A phenylalanine sits in a loop at the edge of this site, just beyond a helix rich in hydrophobic side chains. It belongs to the target, a SnoaL-like domain-containing protein from Actinomycetes.

Target sequence: MTDIHAQDLAARYIALWIEPDVESRRRAIQELWVEGGTHILQPPQEIREIAAGLGFDSTTLQAHGHDELDVRVTRSYERFVAPGQFTFRARGNAVRLHDIVKFDWEMVPVGGGEAVGSGLEVLVLDENGRITADYMFPGI

The starting design is a helical minibinder of 80 residues: MEEEEEEEEEEISEKELKFIRKAISRIYRKNGSDSSRFPVFLPMLRFLLLEIAEKEGSEKKVKKLVKELYKELKKLKEEN

In silico complex, binder last:
């Protein structure tokens, strides 16, 4: 029962990142995150090493509040989904522990085939099931 | 060209270019030369690195970094 709700959340979460309509993305963000909710992203180690070698002091990326979340999601959509070759899906392994939901997601070719990318999502929820903090760990 | 040789220590140096080339080559070998994931890795690298650089507020450095990164990525694609 609880895992079914976690799987539903994971599906709704991923649906945001592949949504082509700007207004629909904004509504999904407002429905998924509390006001002031966050999205914190740790790039894969290889990318962090490149950034560090180029002199960048911090390699985590943060978005605070619905406006910054909208920018983050829109940029990702335009870069990875809008071109039409790839999309994202939840892997179907979402589980909940207390106020935390975690699941894996995949970047996959639109026409089918092996995943070309993946990552881990960890969502911290309030008592109403809305995201207060989102930790994203993309892989290579 | 984005700038003239104003010459400064904050541009991508020869040492940094060698570092980037070595790092990208290592990642490429680790994932295989015909890996379906490599076409996604390059856009992801660019995307995340630009986001990091923009956060740091280094606009001039960001533009130069992106240009050098594309040069290196283009060379890697042509070699494979």
């Amino acid at each position: 029962m609880t895992d079914i709700h976690a799987q539903d959340l994971a599906a709704r979460y991923i649906a945001l990142w592949i949504e082509p309509d700007v207004e629909s993305r904004r509504r999904a963000i407002q429905e998924l995150w509390v006001e002031g909710g966050t999205h914190i992203l740790q790039p894969p180690q290889e990318i962090r090493e490149i950034a560090a070698g180029l002199g960048f002091d911090s390699t985590t990326l943060q978005a605070h509040g619905h406006d910054e979340l909208d920018v983050r999601v829109t940029r990702s959509y335009e870069r990875f989904v809008a071109p039409g070759q790839f999309t994202f899906r939840a892997r179907g392994n979402a589980v909940r522990l207390h106020d935390i939901v975690k699941f894996d997601w995949e970047m996959v070719p639109v026409g089918g085939g092996e995943a070309v990318g993946s990552g881990l999502e960890v969502l911290v929820l309030d008592e109403n099931g809305r995201i207060t903090a989102d930790y994203m760990f993309p892989g290579i | 060209m984005e700038e003239e040789e104003e010459e400064e220590e904050e541009e991508i140096s020869e040492k940094e270019l060698k570092f980037i080339r070595k790092a990208i080559s290592r990642i490429y070998r680790k994932n295989g030369s015909d890996s379906s994931r490599f076409p996604v890795f390059l856009p992801m690298l660019r995307f995340l690195l630009l986001e990091i650089a923009e956060k740091e507020g280094s606009e001039k450095k960001v533009k130069k970094l992106v240009k050098e990164l594309y040069k290196e990525l283009k060379k890697l694609k042509e070699e494979n």

All structures and binding effects here are computed, not measured. Each mutant alters the working design, the best binder so far, and is compared with it.

Q: What follows from changing phenylalanine 19 to glutamine and proline 43 to tryptophan?

A: Computed binding goes down. Binder Phe19 originally rests against target Ile50 and Gly53, while binder Pro43 grazes target Arg79 and Phe80. The mutant cannot be placed reliably, so contacts cannot reveal the cause.

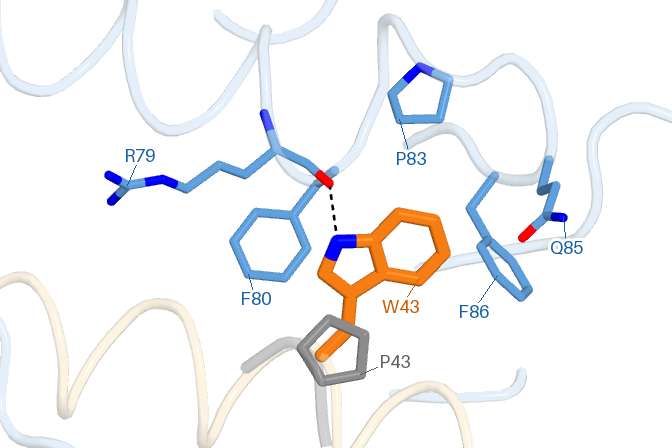
Proline 43 to tryptophan, with the old side chain gray, the new one orange, and target residues including Arg79, Phe80 and Phe86 blue. The close-ups each come from a single predicted structure, whose polar contacts are dashed; the description keeps to bonds found in a majority of the models.

Q: How about proline 43 to tyrosine with lysine 55 to tyrosine?

A: The prediction holds level, and neither is kept. Binder Tyr43 reaches target Phe80 and Phe86 and hydrogen-bonds to Gln85, but position 55 loses its hydrogen bonds to target Ser58 and Thr60. Gain and loss may cancel.

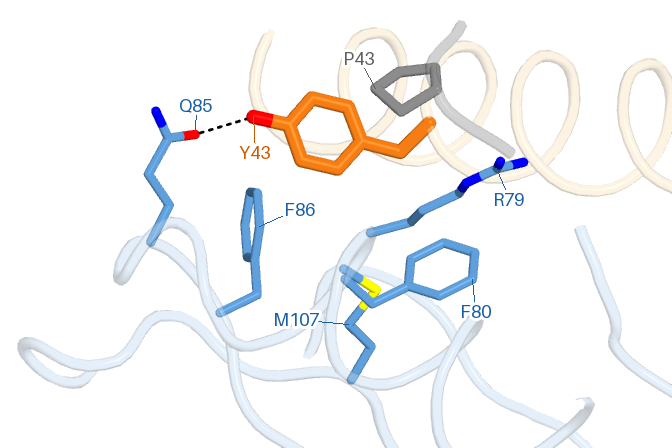
Proline 43 to tyrosine, beside target Phe80, Gln85 and Phe86.

Q: What do methionine 44 to isoleucine and leucine 45 to glutamine do?

A: They are expected to hurt. The original pair covers target Pro44, Ile47, Ile50 and Phe80. Branching and polarity may suit this greasy patch poorly, though the mutant's position is too uncertain to tell.

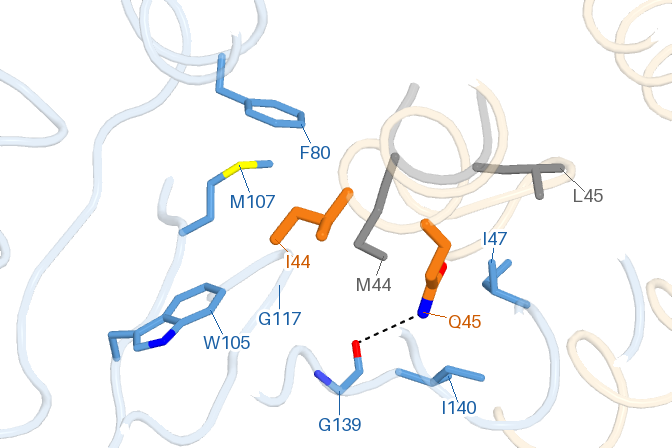
Methionine 44 to isoleucine and leucine 45 to glutamine, with target Ile47, Phe80 and Ile140.

Q: How does proline 39 to alanine fare with glutamate 56 to tyrosine?

A: This mutant comes out ahead in the prediction and becomes the working design. Binder Glu56 lies near the like-charged target Asp57. Tyrosine removes that likely repulsion, lies along target Phe56, Ser58 and Thr59, and hydrogen-bonds to the Thr60 backbone. Binder Ala39 makes no lasting contact, but replacing proline could steady its helix.

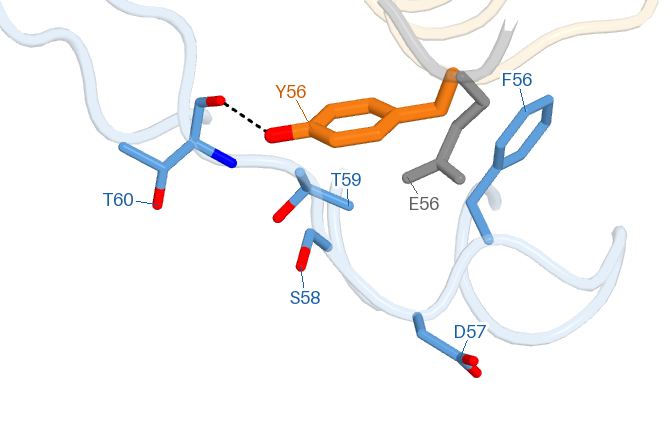
Glutamate 56 to tyrosine, with target Phe56 through Thr60.

Q: What comes of isoleucine 24 to histidine and leucine 48 to isoleucine?

A: Computed binding drops sharply. Binder Leu48 nestles against target Leu41, Pro43 and Ile47, whereas binder Ile24 has no consistent target partner. No dependable complex emerges, leaving both a poorer fit and a disturbed fold possible.

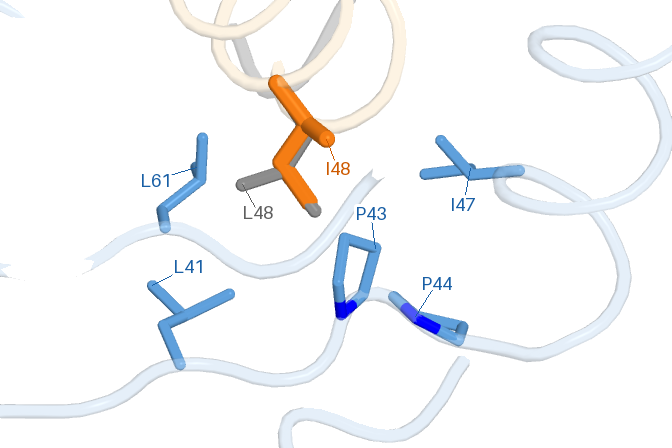
Leucine 48 to isoleucine, near target Leu41, Pro43 and Ile47.

Q: And phenylalanine 19 to leucine with lysine 55 to leucine?

A: The calculation strongly disfavors them. Binder Leu19 keeps target Gly53 but loses Ile50 and Leu54, which the larger ring reaches. Position 55 only skims target Thr60 and Leu61 either way, so its contacts explain little.

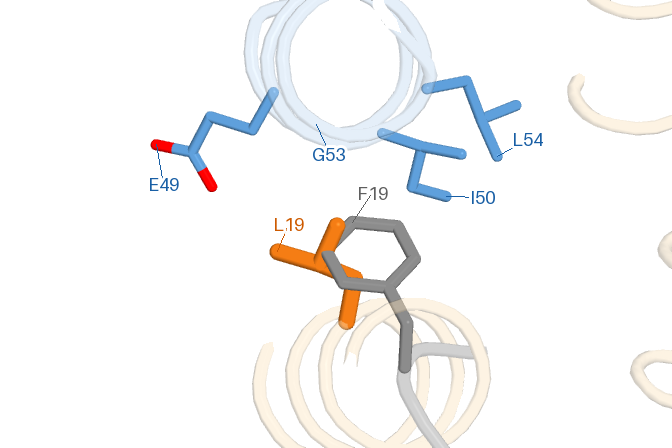
Phenylalanine 19 to leucine, with target Ile50, Gly53 and Leu54.

Q: What is the effect of phenylalanine 41 to glutamate and proline 43 to alanine?

A: Computed binding is about the same, so the working design stays. Position 41 trades contact with target Ile47 for a like charge near target Glu46, perhaps offset by a new salt bridge from binder Arg26 to that glutamate. Binder Ala43, like proline, just brushes target Phe80.

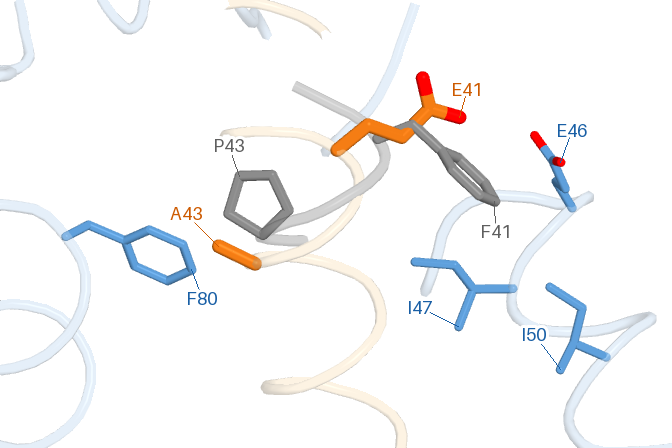
Phenylalanine 41 to glutamate and proline 43 to alanine, with target Glu46, Ile47 and Phe80.

Q: Where do leucine 48 to tyrosine and serine 58 to glutamine lead?

A: The mutant is expected to be a stronger binder, and both substitutions carry forward. Binder Tyr48 retains target Leu41, Pro43 and Ile47 and adds Pro44 and Pro138. Aromatic rings sit well against prolines, a plausible explanation, although binder Gln58, lightly touching target Phe56, may contribute.

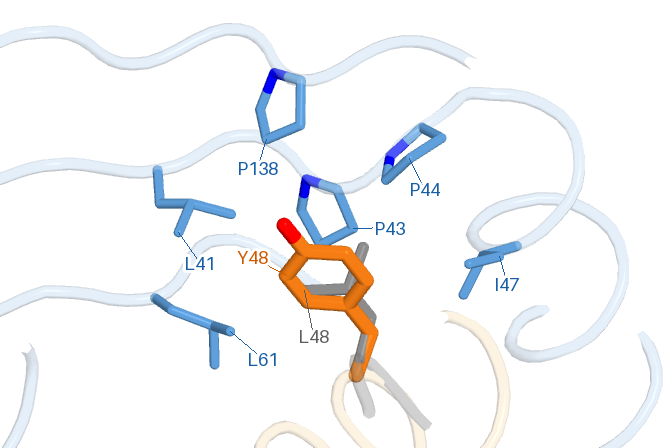
Leucine 48 to tyrosine, among target Leu41, Pro43, Pro44, Ile47 and Pro138.

Q: What happens with leucine 49 to phenylalanine and glutamate 51 to aspartate?

A: The pair comes out far behind in the prediction. Binder Phe49 gains target Ile47 but loses Leu54, and binder Ile20 and Leu45 lose target Ile50, suggesting that the ring crowds its neighbors. Binder Asp51 keeps the salt bridge to target Arg75 and adds another to Arg79.

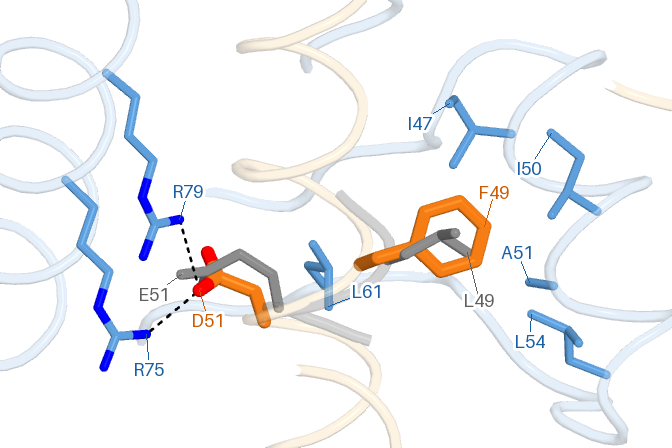
Leucine 49 to phenylalanine and glutamate 51 to aspartate, with target Ile47, Ile50, Arg75 and Arg79.

Q: How do phenylalanine 47 to tyrosine and glutamate 51 to methionine compare?

A: The calculation has no clear preference, and neither is adopted. Either ring at 47 contacts target Arg75, Ser76, Arg79 and Phe80. Binder Met51 lies against target Leu61 and Arg75, so nonpolar contact may stand in for the lost salt bridge.

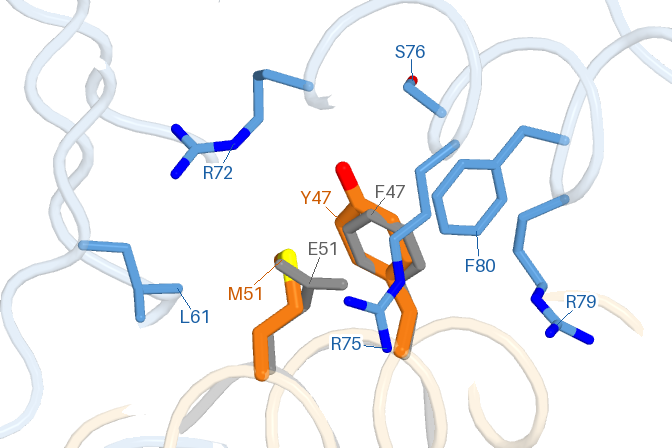
Phenylalanine 47 to tyrosine and glutamate 51 to methionine, with target Leu61, Arg75 and Phe80.

Q: What about glutamate 51 to leucine with alanine 53 to tryptophan?

A: A much weaker binder is expected. Binder Leu51 gives up the salt bridge to target Arg75, but methionine does so without evident cost. Leucine's shape may matter, or the bulk of binder Trp53, which meets target Leu54 and Phe56 while binder Leu49 loses target Ala51.

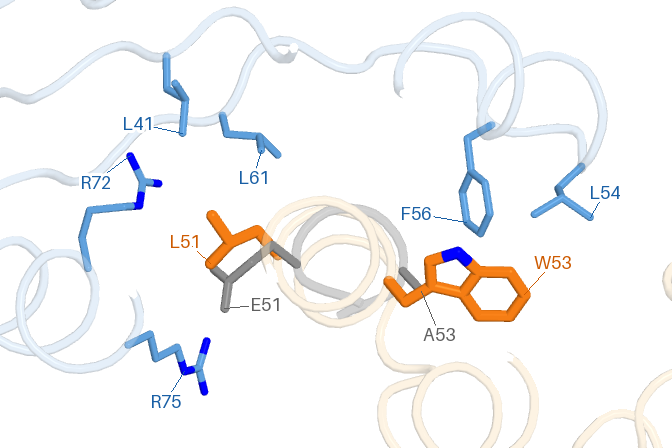
Glutamate 51 to leucine and alanine 53 to tryptophan, with target Leu54, Phe56, Leu61 and Arg75.

Q: What results from alanine 23 to valine and proline 43 to threonine?

A: Computed binding goes up, and both join the working design. Binder Val23 offers target Ile50 more hydrophobic surface, and binder Thr43 settles against target Arg79 and Phe80, where proline makes only glancing contact. Either may outweigh binder Tyr56 losing its hydrogen bond to target Thr60.

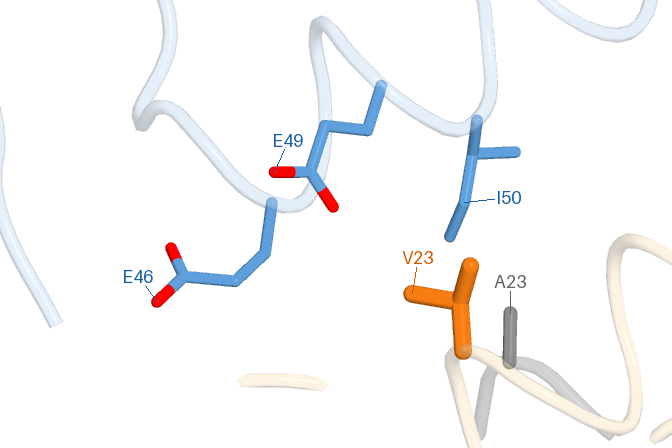
Alanine 23 to valine, beside target Glu46, Glu49 and Ile50.

Q: How does phenylalanine 19 to glutamate do alongside glutamate 54 to tryptophan?

A: The calculation disfavors this mutant. Position 19 loses target Glu49, Ile50 and Gly53, an unpromising surface for an acid. Binder Trp54 replaces a salt bridge to target Arg75 with a faint touch. Either loss could be responsible.

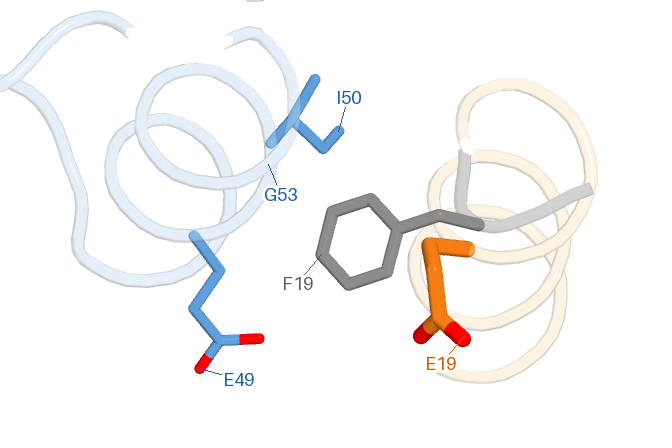
Phenylalanine 19 to glutamate, with target Glu49, Ile50 and Gly53.

Q: What of phenylalanine 19 to leucine with arginine 37 to lysine?

A: Predicted binding hardly moves, and the working design stands. Binder Leu19 again keeps only target Gly53. Binder Lys37 stays against target Val116 but lacks arginine's hydrogen bond to the Ala115 backbone. The earlier drop with Leu19 may therefore reflect its companion Leu55 or the different background.

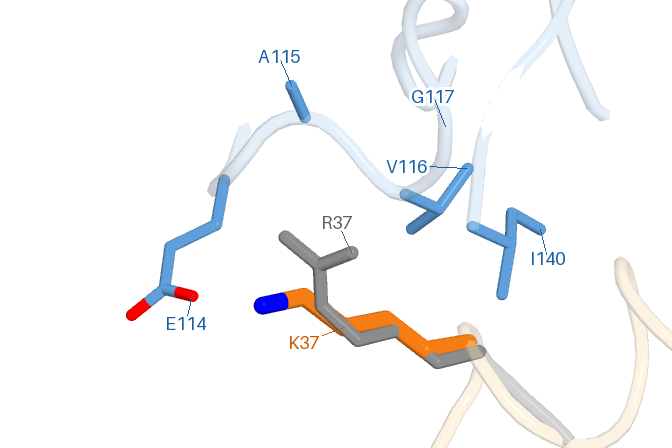
Arginine 37 to lysine, near target Ala115 and Val116.

Q: What follows from phenylalanine 47 to histidine and glutamate 51 to aspartate?

A: The prediction is roughly a tie, so neither is retained. Binder His47 keeps the ring's partners and hydrogen-bonds to target Arg79, while binder Asp51 bridges target Arg75 and Arg79. This tolerance of aspartate points toward binder Phe49 as the earlier liability.

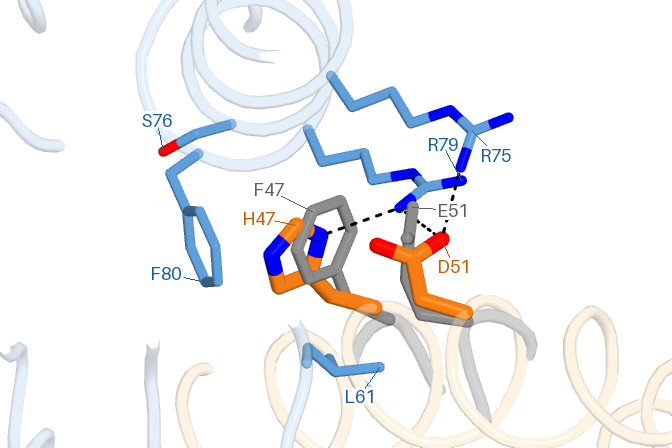
Phenylalanine 47 to histidine and glutamate 51 to aspartate, with target Arg75, Arg79 and Phe80.

Q: How do glutamate 54 to tyrosine and lysine 55 to tryptophan fare?

A: They are expected to hurt greatly. Both rings reach target Val71, but the salt bridge to target Arg75 and the hydrogen bond to the target Thr60 backbone disappear. Added bulk apparently cannot replace these polar links.

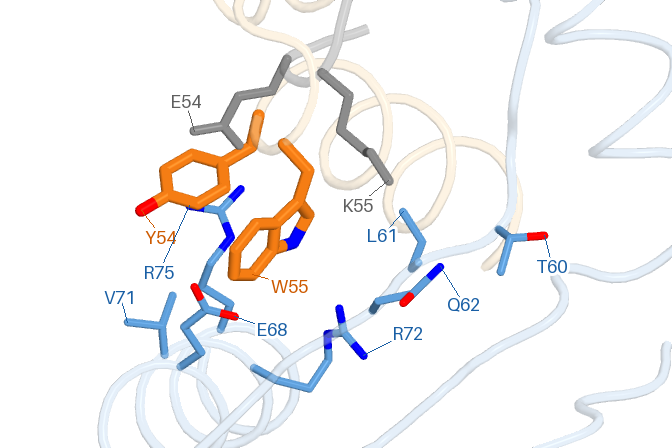
Glutamate 54 to tyrosine and lysine 55 to tryptophan, with target Thr60, Glu68, Val71 and Arg75.

The best design overall carries Val23, Ala39, Thr43, Tyr48, Tyr56 and Gln58. It comes out far ahead of the start in the prediction, with a confidently modelled interface.

Final sequence: MEEEEEEEEEEISEKELKFIRKVISRIYRKNGSDSSRFAVFLTMLRFYLLEIAEKYGQEKKVKKLVKELYKELKKLKEEN

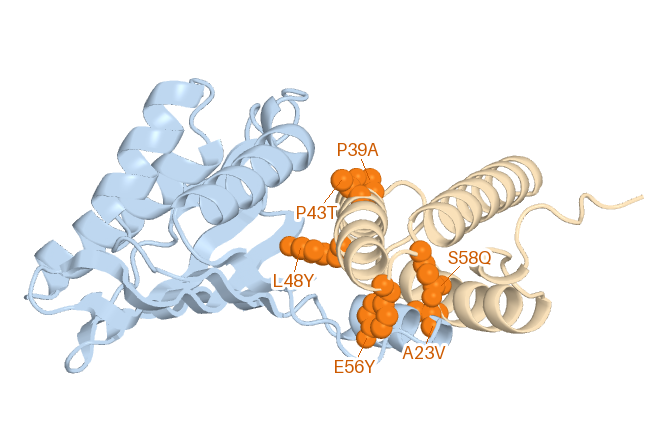
The final complex, with the target pale blue, the binder pale orange, and side chains that differ from the start as orange spheres.

The predictions favor a hydrophobic center, with binder Phe19, Val23, Leu45 and Leu49 around target Ile50, Met44 against target Pro44 and Phe80, and Tyr48 against the target's prolines. They also favor threonine at 43 beside target Arg79 and Phe80, and tyrosine over an acid at 56 near target Phe56 and Asp57. Position 47 accepts phenylalanine, tyrosine or histidine, and 51 accepts an acid or methionine. At the rim, the predictions favor keeping binder Glu54 for target Arg75 and binder Lys55 for the target Thr60 backbone.

The calculation disfavors mutants with polar residues at 19 or 45, isoleucine at 44 or 48, or large rings at 49, 53 or 54. Because every substitution comes with a partner, each of these single-position preferences remains an inference.